Side-chain swaps in a nanobody designed against a bacterial ankyrin repeat protein

Target, an ankyrin repeat domain-containing protein: MRKVEMDVYRLHDSILNHWNVTANRLLEQGVDRNARYEDETTPVMWAARAQNVEMVRRLIELGADLQAEDSFGLVAFDHAAIAGEFRMGAYTAASVEIMKLLEENGGHRQ

Starting nanobody (VHH): EVQLVESGGGVVQPGGSLRLSCVASRITVGNYIYAWYRQTPGNQRDWLATILSAWRKKYADSVKGRFTVSRDNAKNTVYLQMNSLRPEDTALYYCRDYDNAYWGQGTLVTVSS

Predicted starting complex, target first:
Amino acid sequence: MRKVEMDVYRLHDSILNHWNVTANRLLEQGVDRNARYEDETTPVMWAARAQNVEMVRRLIELGADLQAEDSFGLVAFDHAAIAGEFRMGAYTAASVEIMKLLEENGGHRQ
Amino acid sequence: EVQLVESGGGVVQPGGSLRLSCVASRITVGNYIYAWYRQTPGNQRDWLATILSAWRKKYADSVKGRFTVSRDNAKNTVYLQMNSLRPEDTALYYCRDYDNAYWGQGTLVTVSS
Repeated sequence: MRKVEMDVYRLHDSILNHWNVTANRLLEQGVDRNARYEDETTPVMWAARAQNVEMVRRLIELGADLQAEDSFGLVAFDHAAIAGEFRMGAYTAASVEIMKLLEENGGHRQ
Repeated sequence: EVQLVESGGGVVQPGGSLRLSCVASRITVGNYIYAWYRQTPGNQRDWLATILSAWRKKYADSVKGRFTVSRDNAKNTVYLQMNSLRPEDTALYYCRDYDNAYWGQGTLVTVSS
């Protein structure tokens, strides 16, 4: 695996596991904040799906593309909604906060 | 092993309708989300529609208003209702489950006058 591909994997994996110090270090080292990973997913989508509020804020601050779509036509807002799945009449507090942050910053929802 | 099987394709005239089916061979954990795609020779698969729940569905602009995705959980089946079909809708149609990277054989839709 090439170093660039390994760093993209490490960024997404770090975000998933809430290893935010590692994730921020990778971004500071120049890993693309809009890098596409499996199924055309981006770092902010992974942060939303992992309910990682801190990294959602950070990626918004860095100008991440909140309108990018994965191969299922989903944007980061949708990933936050999936993570908080409205099955029992409520979203999780983290997912509500993430959806609010994305919407306030131009992340479109469907 | 889980596989999704597409069916319901065929030949129709412009303006016609077809309903495609996507059936899981086994029940899959967490498969609430399914999507439909289509592909013409020499091109990548194009996303068409995603069903996230009975209340949340998304469509590509090219099919919005003409195609409807739905599901019947008792039958482990997802449907794509295609209305007002056009020649440019001619393609091999695929479904996919969000949690799996499988591609089936697809079902062929031909729209010709």

The site centred on the target loop from Ser71 to Leu74, together with loop residue Asp39 and helical residues Arg49, Asp78, His79 and Ile82. Binder Tyr37, Trp47 and Thr50 hydrogen-bonded to the backbone of the central loop, while binder Ala35, Trp47, Arg96 and Tyr98 gathered around its Phe72. All structures and binding outcomes here were computed, and none was measured. Numbering is sequential along each chain rather than by an antibody scheme, and every swap refers to the binder.

Variant p.Tyr32Leu + p.Thr50Arg + p.Leu52Ile was predicted to bind far worse than the starting design and was dropped. In CDR2, Thr50 had hydrogen-bonded to the backbone of target Phe72 and Leu52 had rested against target Leu74, whereas Tyr32 in CDR1 had no stable partner. The variant could not be placed reliably on the target. A long arginine may not fit where threonine approached the loop, but no swap was isolated.

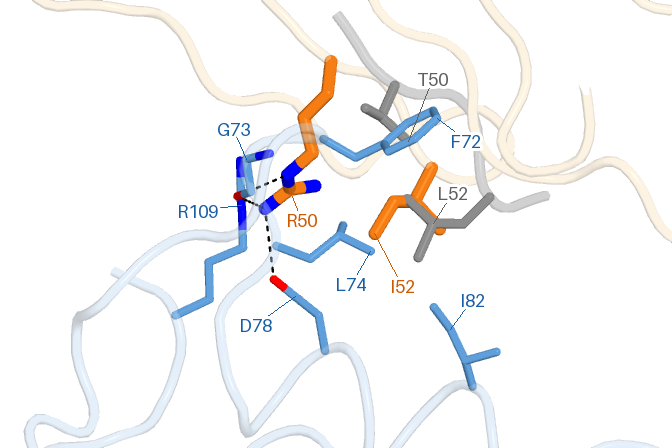
Swaps p.Thr50Arg + p.Leu52Ile near target Phe72 and Leu74, with old side chains gray, new ones orange and target residues blue. Throughout, dashed lines are the polar contacts of just the one model drawn; the text counts only contacts that most of the models share.

Variant p.Arg56Tyr + p.Tyr98Phe came out ahead in the prediction and became the running best. In CDR2, position 56 exchanged a salt bridge with target Asp78 for a hydrogen bond and packing, and also lay against target Arg109. In CDR3, removing the hydroxyl at 98 cost hydrogen bonds to target Arg49 and His79, but the ring stayed against Phe72, Leu74 and His79 and added packing with Arg49 and Ile82. This partly nonpolar surface may reward close packing, although either swap could have produced the gain.

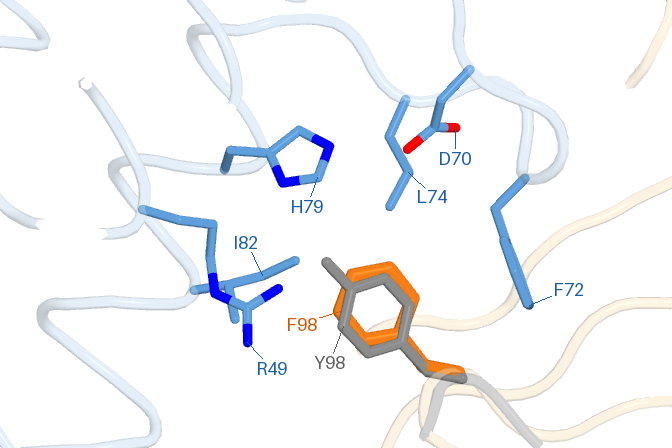
Swap p.Tyr98Phe among target Arg49, Phe72, Leu74, His79 and Ile82.

With p.Lys58Arg, predicted binding was about the same, and the swap was not kept. This CDR2 position retained its salt bridge to target Asp78 but lost a hydrogen bond to the Gly73 backbone. The arginine leaned on target Arg109, bringing like charges together, and binder Leu52 lost contact with target Leu74. The new packing may have offset these costs.

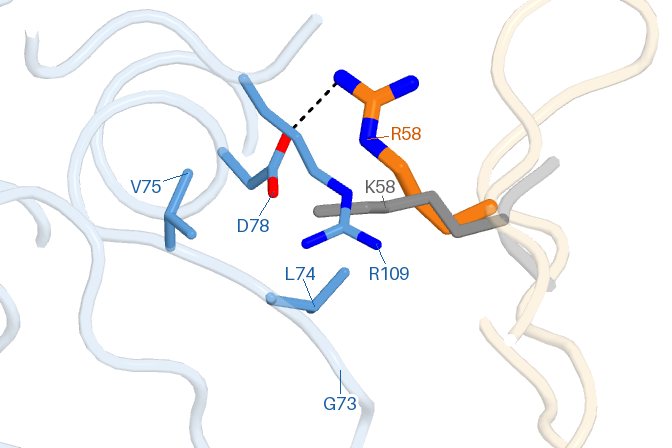
Swap p.Lys58Arg beside target Gly73, Asp78 and Arg109.

Variant p.Tyr32Ala outperformed the running best in silico and replaced it. Neither side chain at this CDR1 position made lasting contact with the target, so the contacts did not explain the gain.

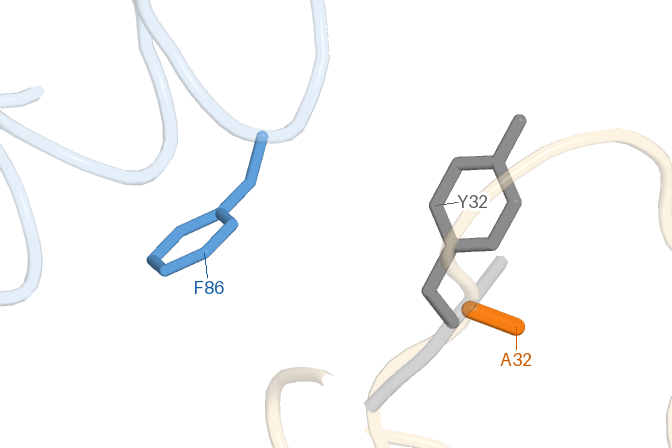
Swap p.Tyr32Ala, shown with target Phe86.

For p.Phe98Tyr + p.Ala101Ser, both in CDR3, predicted binding was weaker, and the pair was discarded. The restored hydroxyl bonded to target Arg49, but the ring no longer lay against Leu74, His79 or Ile82. Binder Leu52 and Ser53 also parted from target Phe86, and binder Asp99 lost a salt bridge to target Arg87. Position 101 had no stable contact in either form, suggesting that accommodating the hydroxyl had shifted the interface.

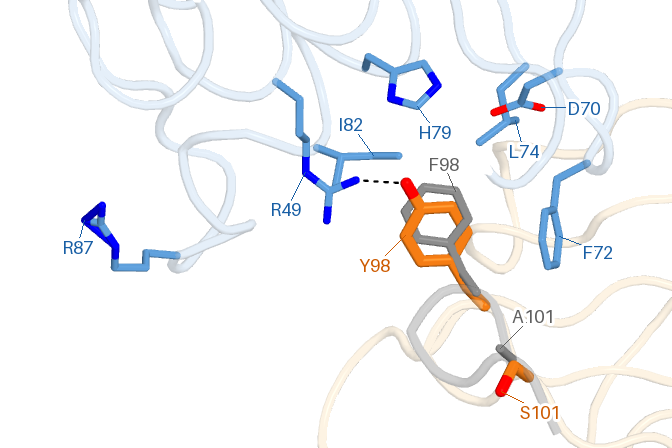
Swaps p.Phe98Tyr + p.Ala101Ser with target Arg49, Phe72, His79 and Arg87.

Variant p.Asn31Tyr was less likely to bind, by the model, and was set aside. Both side chains at this CDR1 position only grazed target Phe86 and Arg87. The larger ring gained no packing, and the contacts gave no clear reason for the decline.

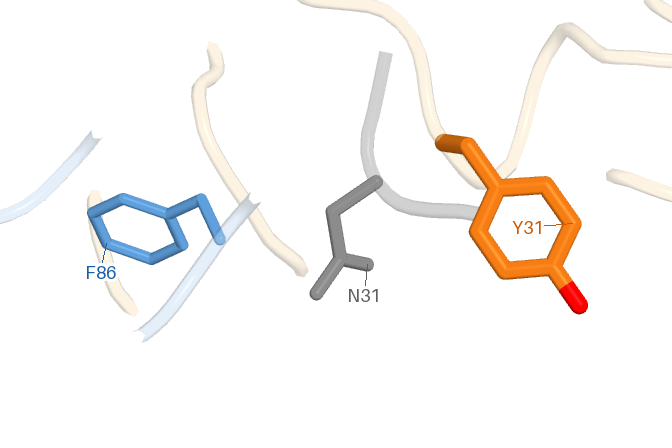
Swap p.Asn31Tyr near target Phe86.

Variant p.Val29Phe + p.Tyr34Ile + p.Lys58Arg was predicted to bind better, and all three swaps were carried forward. Arg58 gave up the lysine's bond to target Gly73 but formed salt bridges with both Glu69 and Asp78, and it hydrogen-bonded to and lay against target Gln110. Arginine's broad charged group suits such a cluster of acceptors. However, the same swap alone had been neutral on an earlier design, so the CDR1 swaps at 29 and 34 may have contributed despite having no stable target contacts.

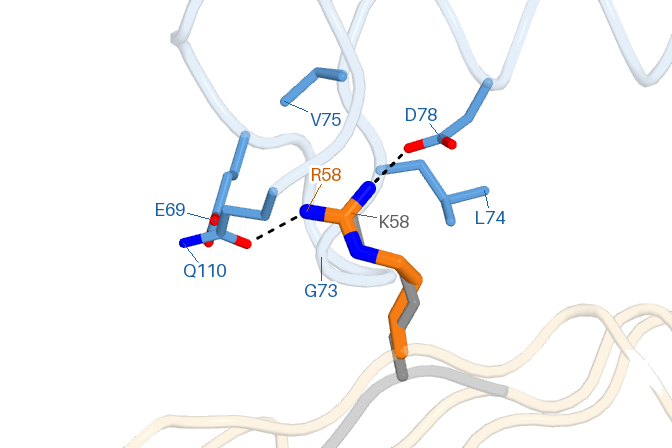
Swap p.Lys58Arg with target Glu69, Gly73, Asp78 and Gln110.

Variant p.Thr50Gln + p.Tyr56Lys came out far behind in the prediction and was rejected. It removed the threonine bonded to the target Phe72 backbone and the tyrosine that bonded to target Asp78 and covered Ala81 and Phe86. No dependable bound arrangement emerged. Lysine could in principle pair with Asp78, but flexible side chains may have been poor substitutes at either CDR2 position.

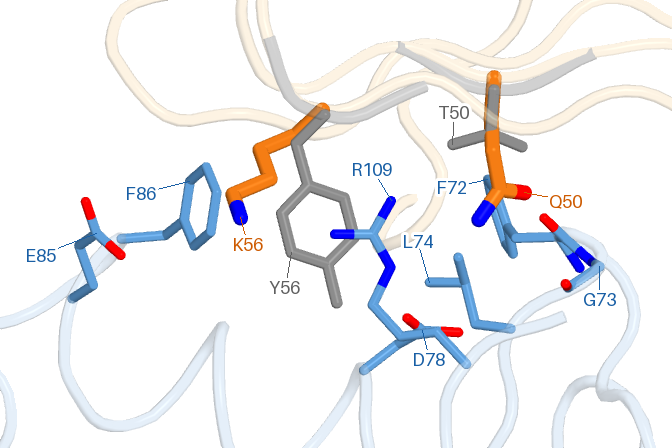
Swaps p.Thr50Gln + p.Tyr56Lys laid onto the earlier design's pose, with target Phe72, Asp78 and Phe86.

With p.Arg96Tyr + p.Asp97Asn, predicted binding was far weaker, and the running best stood. In CDR3, Arg96 had paired with target Asp39 and pressed against Phe72, which binder Asp97 only brushed. The variant had no convincing placement. Loss of the salt bridge was a plausible cause, although a role for Asp97 in shaping the loop could not be excluded.

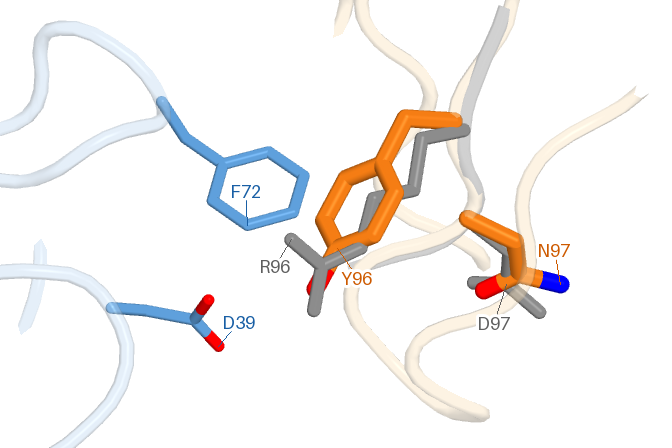
Swaps p.Arg96Tyr + p.Asp97Asn laid onto the earlier design's pose, with target Asp39 and Phe72.

Variant p.Thr28Asp came out level in the prediction and was not adopted. Neither residue at this CDR1 position held on to the target. Binder Thr50 gained contact with target Leu74, without evident benefit.

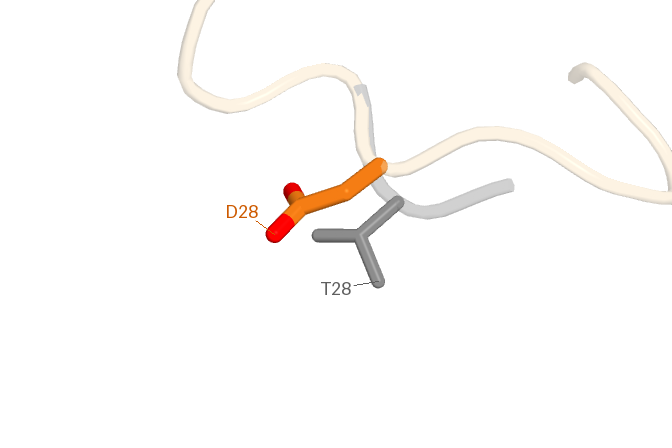
Swap p.Thr28Asp, with no target residue near enough to draw.

Variant p.Thr50Ile was far less likely to bind, by the model, and was dropped. Isoleucine is branched like threonine but is larger and lacks the hydroxyl that can bond to the target Phe72 backbone. This swap alone left the binder without a reliable docked position, suggesting that the loop needed a small polar partner here. That reading also fitted the arginine and glutamine variants.

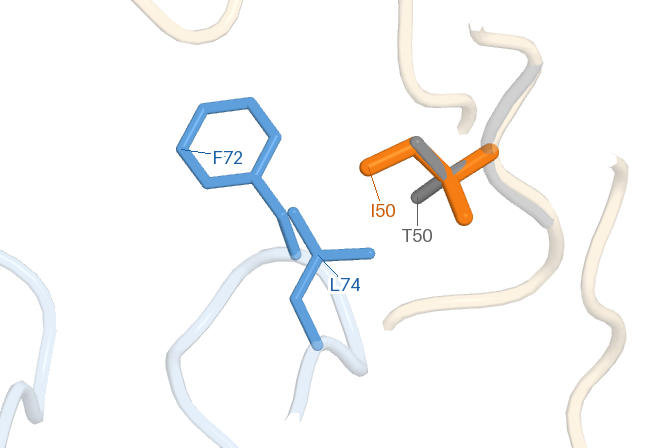
Swap p.Thr50Ile laid onto the earlier design's pose, with target Phe72 and Leu74.

Swap p.Ala54Glu left predicted binding essentially unchanged and was not retained. This CDR2 position had no stable target contact, and the added charge found no partner.

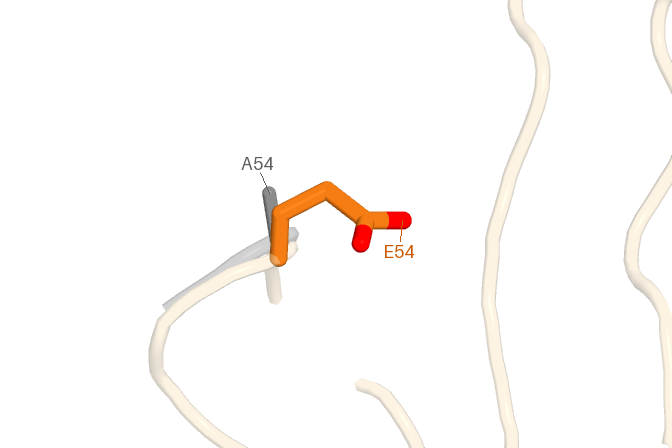
Swap p.Ala54Glu, with no target residue within drawing range.

Variant p.Lys57His + p.Arg58Asn underperformed by a wide margin in silico and was discarded. Position 57 in CDR2 engaged the target in neither form. Asn58 bonded to the target Gly73 backbone but lost the salt bridges to Glu69 and Asp78 and the contacts with Gln110. Binder Leu52 and Tyr56 also came away from target Phe86. A short, neutral side chain probably could not serve this acidic patch.

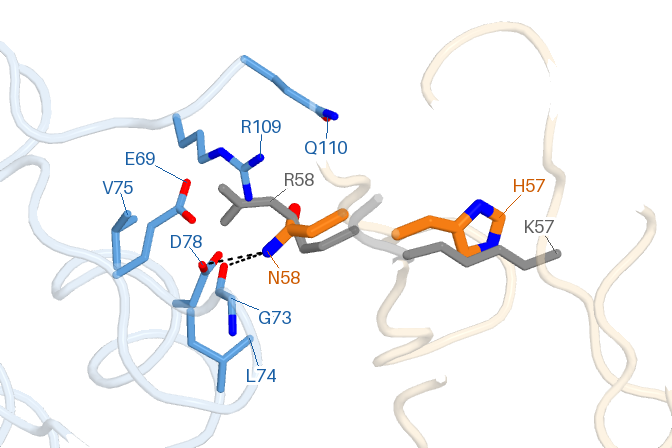
Swaps p.Lys57His + p.Arg58Asn with target Glu69, Gly73, Asp78 and Gln110.

With p.Trp55Asp, predicted binding was stronger, giving a new running best. The CDR2 tryptophan had made no lasting contact, whereas Asp55 formed a backbone hydrogen bond with target Arg109. That bond, a negative charge in the arginine's vicinity or the removal of an unused hydrophobic ring might each have helped.

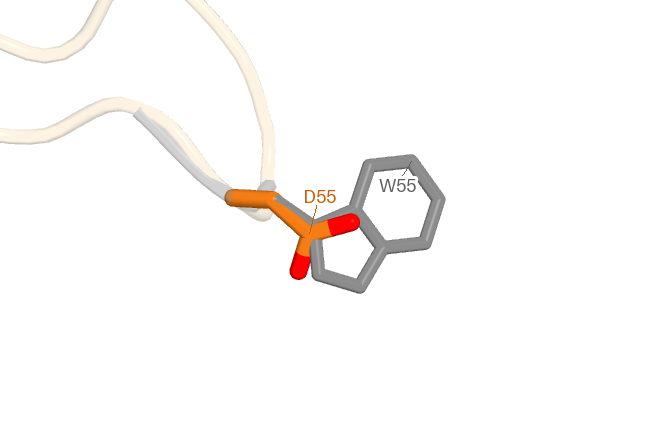
Swap p.Trp55Asp, with no target residue drawn.

Variant p.Ala101Ser performed about as well as the running best in silico and was not kept. Neither side chain at this CDR3 position engaged the target. Its neutrality here supported the inference that p.Phe98Tyr had caused the earlier paired loss.

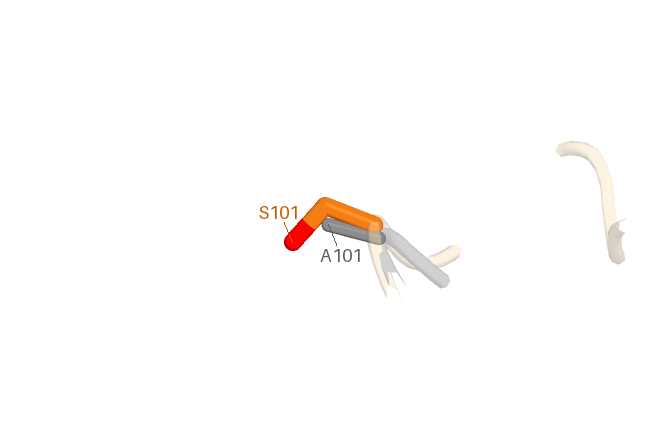
Swap p.Ala101Ser, with no target residue close enough to show.

Variant p.Thr50Ile + p.Arg96Leu + p.Asp97Tyr was predicted to bind far worse and was rejected. Thr50 had bonded to the target Phe72 backbone and touched Leu74, Arg96 had paired with target Asp39, and Asp97 had only skimmed target Phe72. No trustworthy complex was obtained. Since p.Thr50Ile alone had been very damaging, the cost of the CDR3 swaps could not be separated.

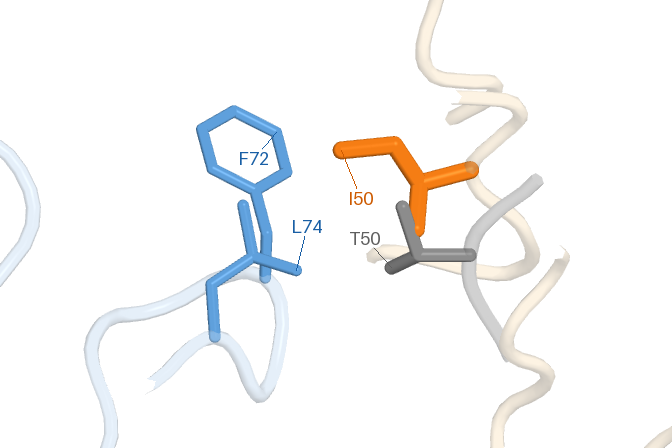
Swap p.Thr50Ile beside target Phe72 and Leu74.

The overall best design carried p.Val29Phe + p.Tyr32Ala + p.Tyr34Ile + p.Trp55Asp + p.Arg56Tyr + p.Lys58Arg + p.Tyr98Phe. It was predicted to bind far better than the start, with a confidently modelled interface.

Its sequence was: EVQLVESGGGVVQPGGSLRLSCVASRITFGNAIIAWYRQTPGNQRDWLATILSADYKRYADSVKGRFTVSRDNAKNTVYLQMNSLRPEDTALYYCRDFDNAYWGQGTLVTVSS

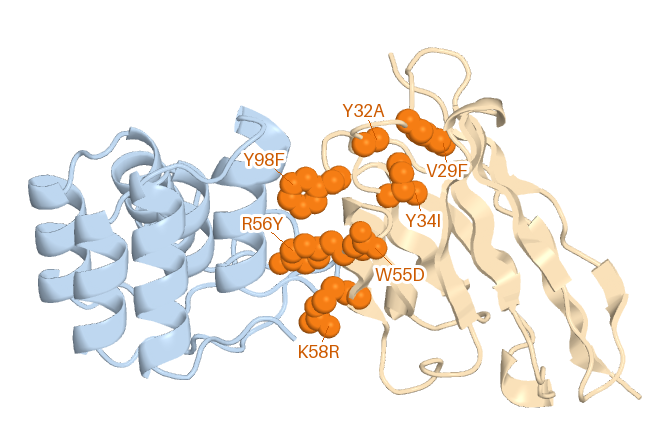
The whole final complex, with the target pale blue, the binder pale orange and side chains that differ from the start as orange spheres.

Overall, the predictions favored a binder that enclosed target Phe72 and hydrogen-bonded to the backbone of its loop. Small, polar Thr50 had the most direct support, while Ala35, Tyr37 and Trp47 made contacts there but were never varied. The favored design also placed arginine at 96 against target Asp39, a hydroxyl-free ring at 98 against target Leu74, His79 and Ile82, and a long positive side chain at 58 near target Glu69 and Asp78. Binder Tyr56 bonded to target Asp78 and joined binder Leu52 and Ser53 on target Phe86. Alanine at 32 and aspartate at 55 were preferred to the original aromatic residues. The predictions argued against larger residues at 50 and tyrosine at 31 and, on evidence from combined swaps only, against tyrosine at 98 or losing the positive charge at 58 or 96.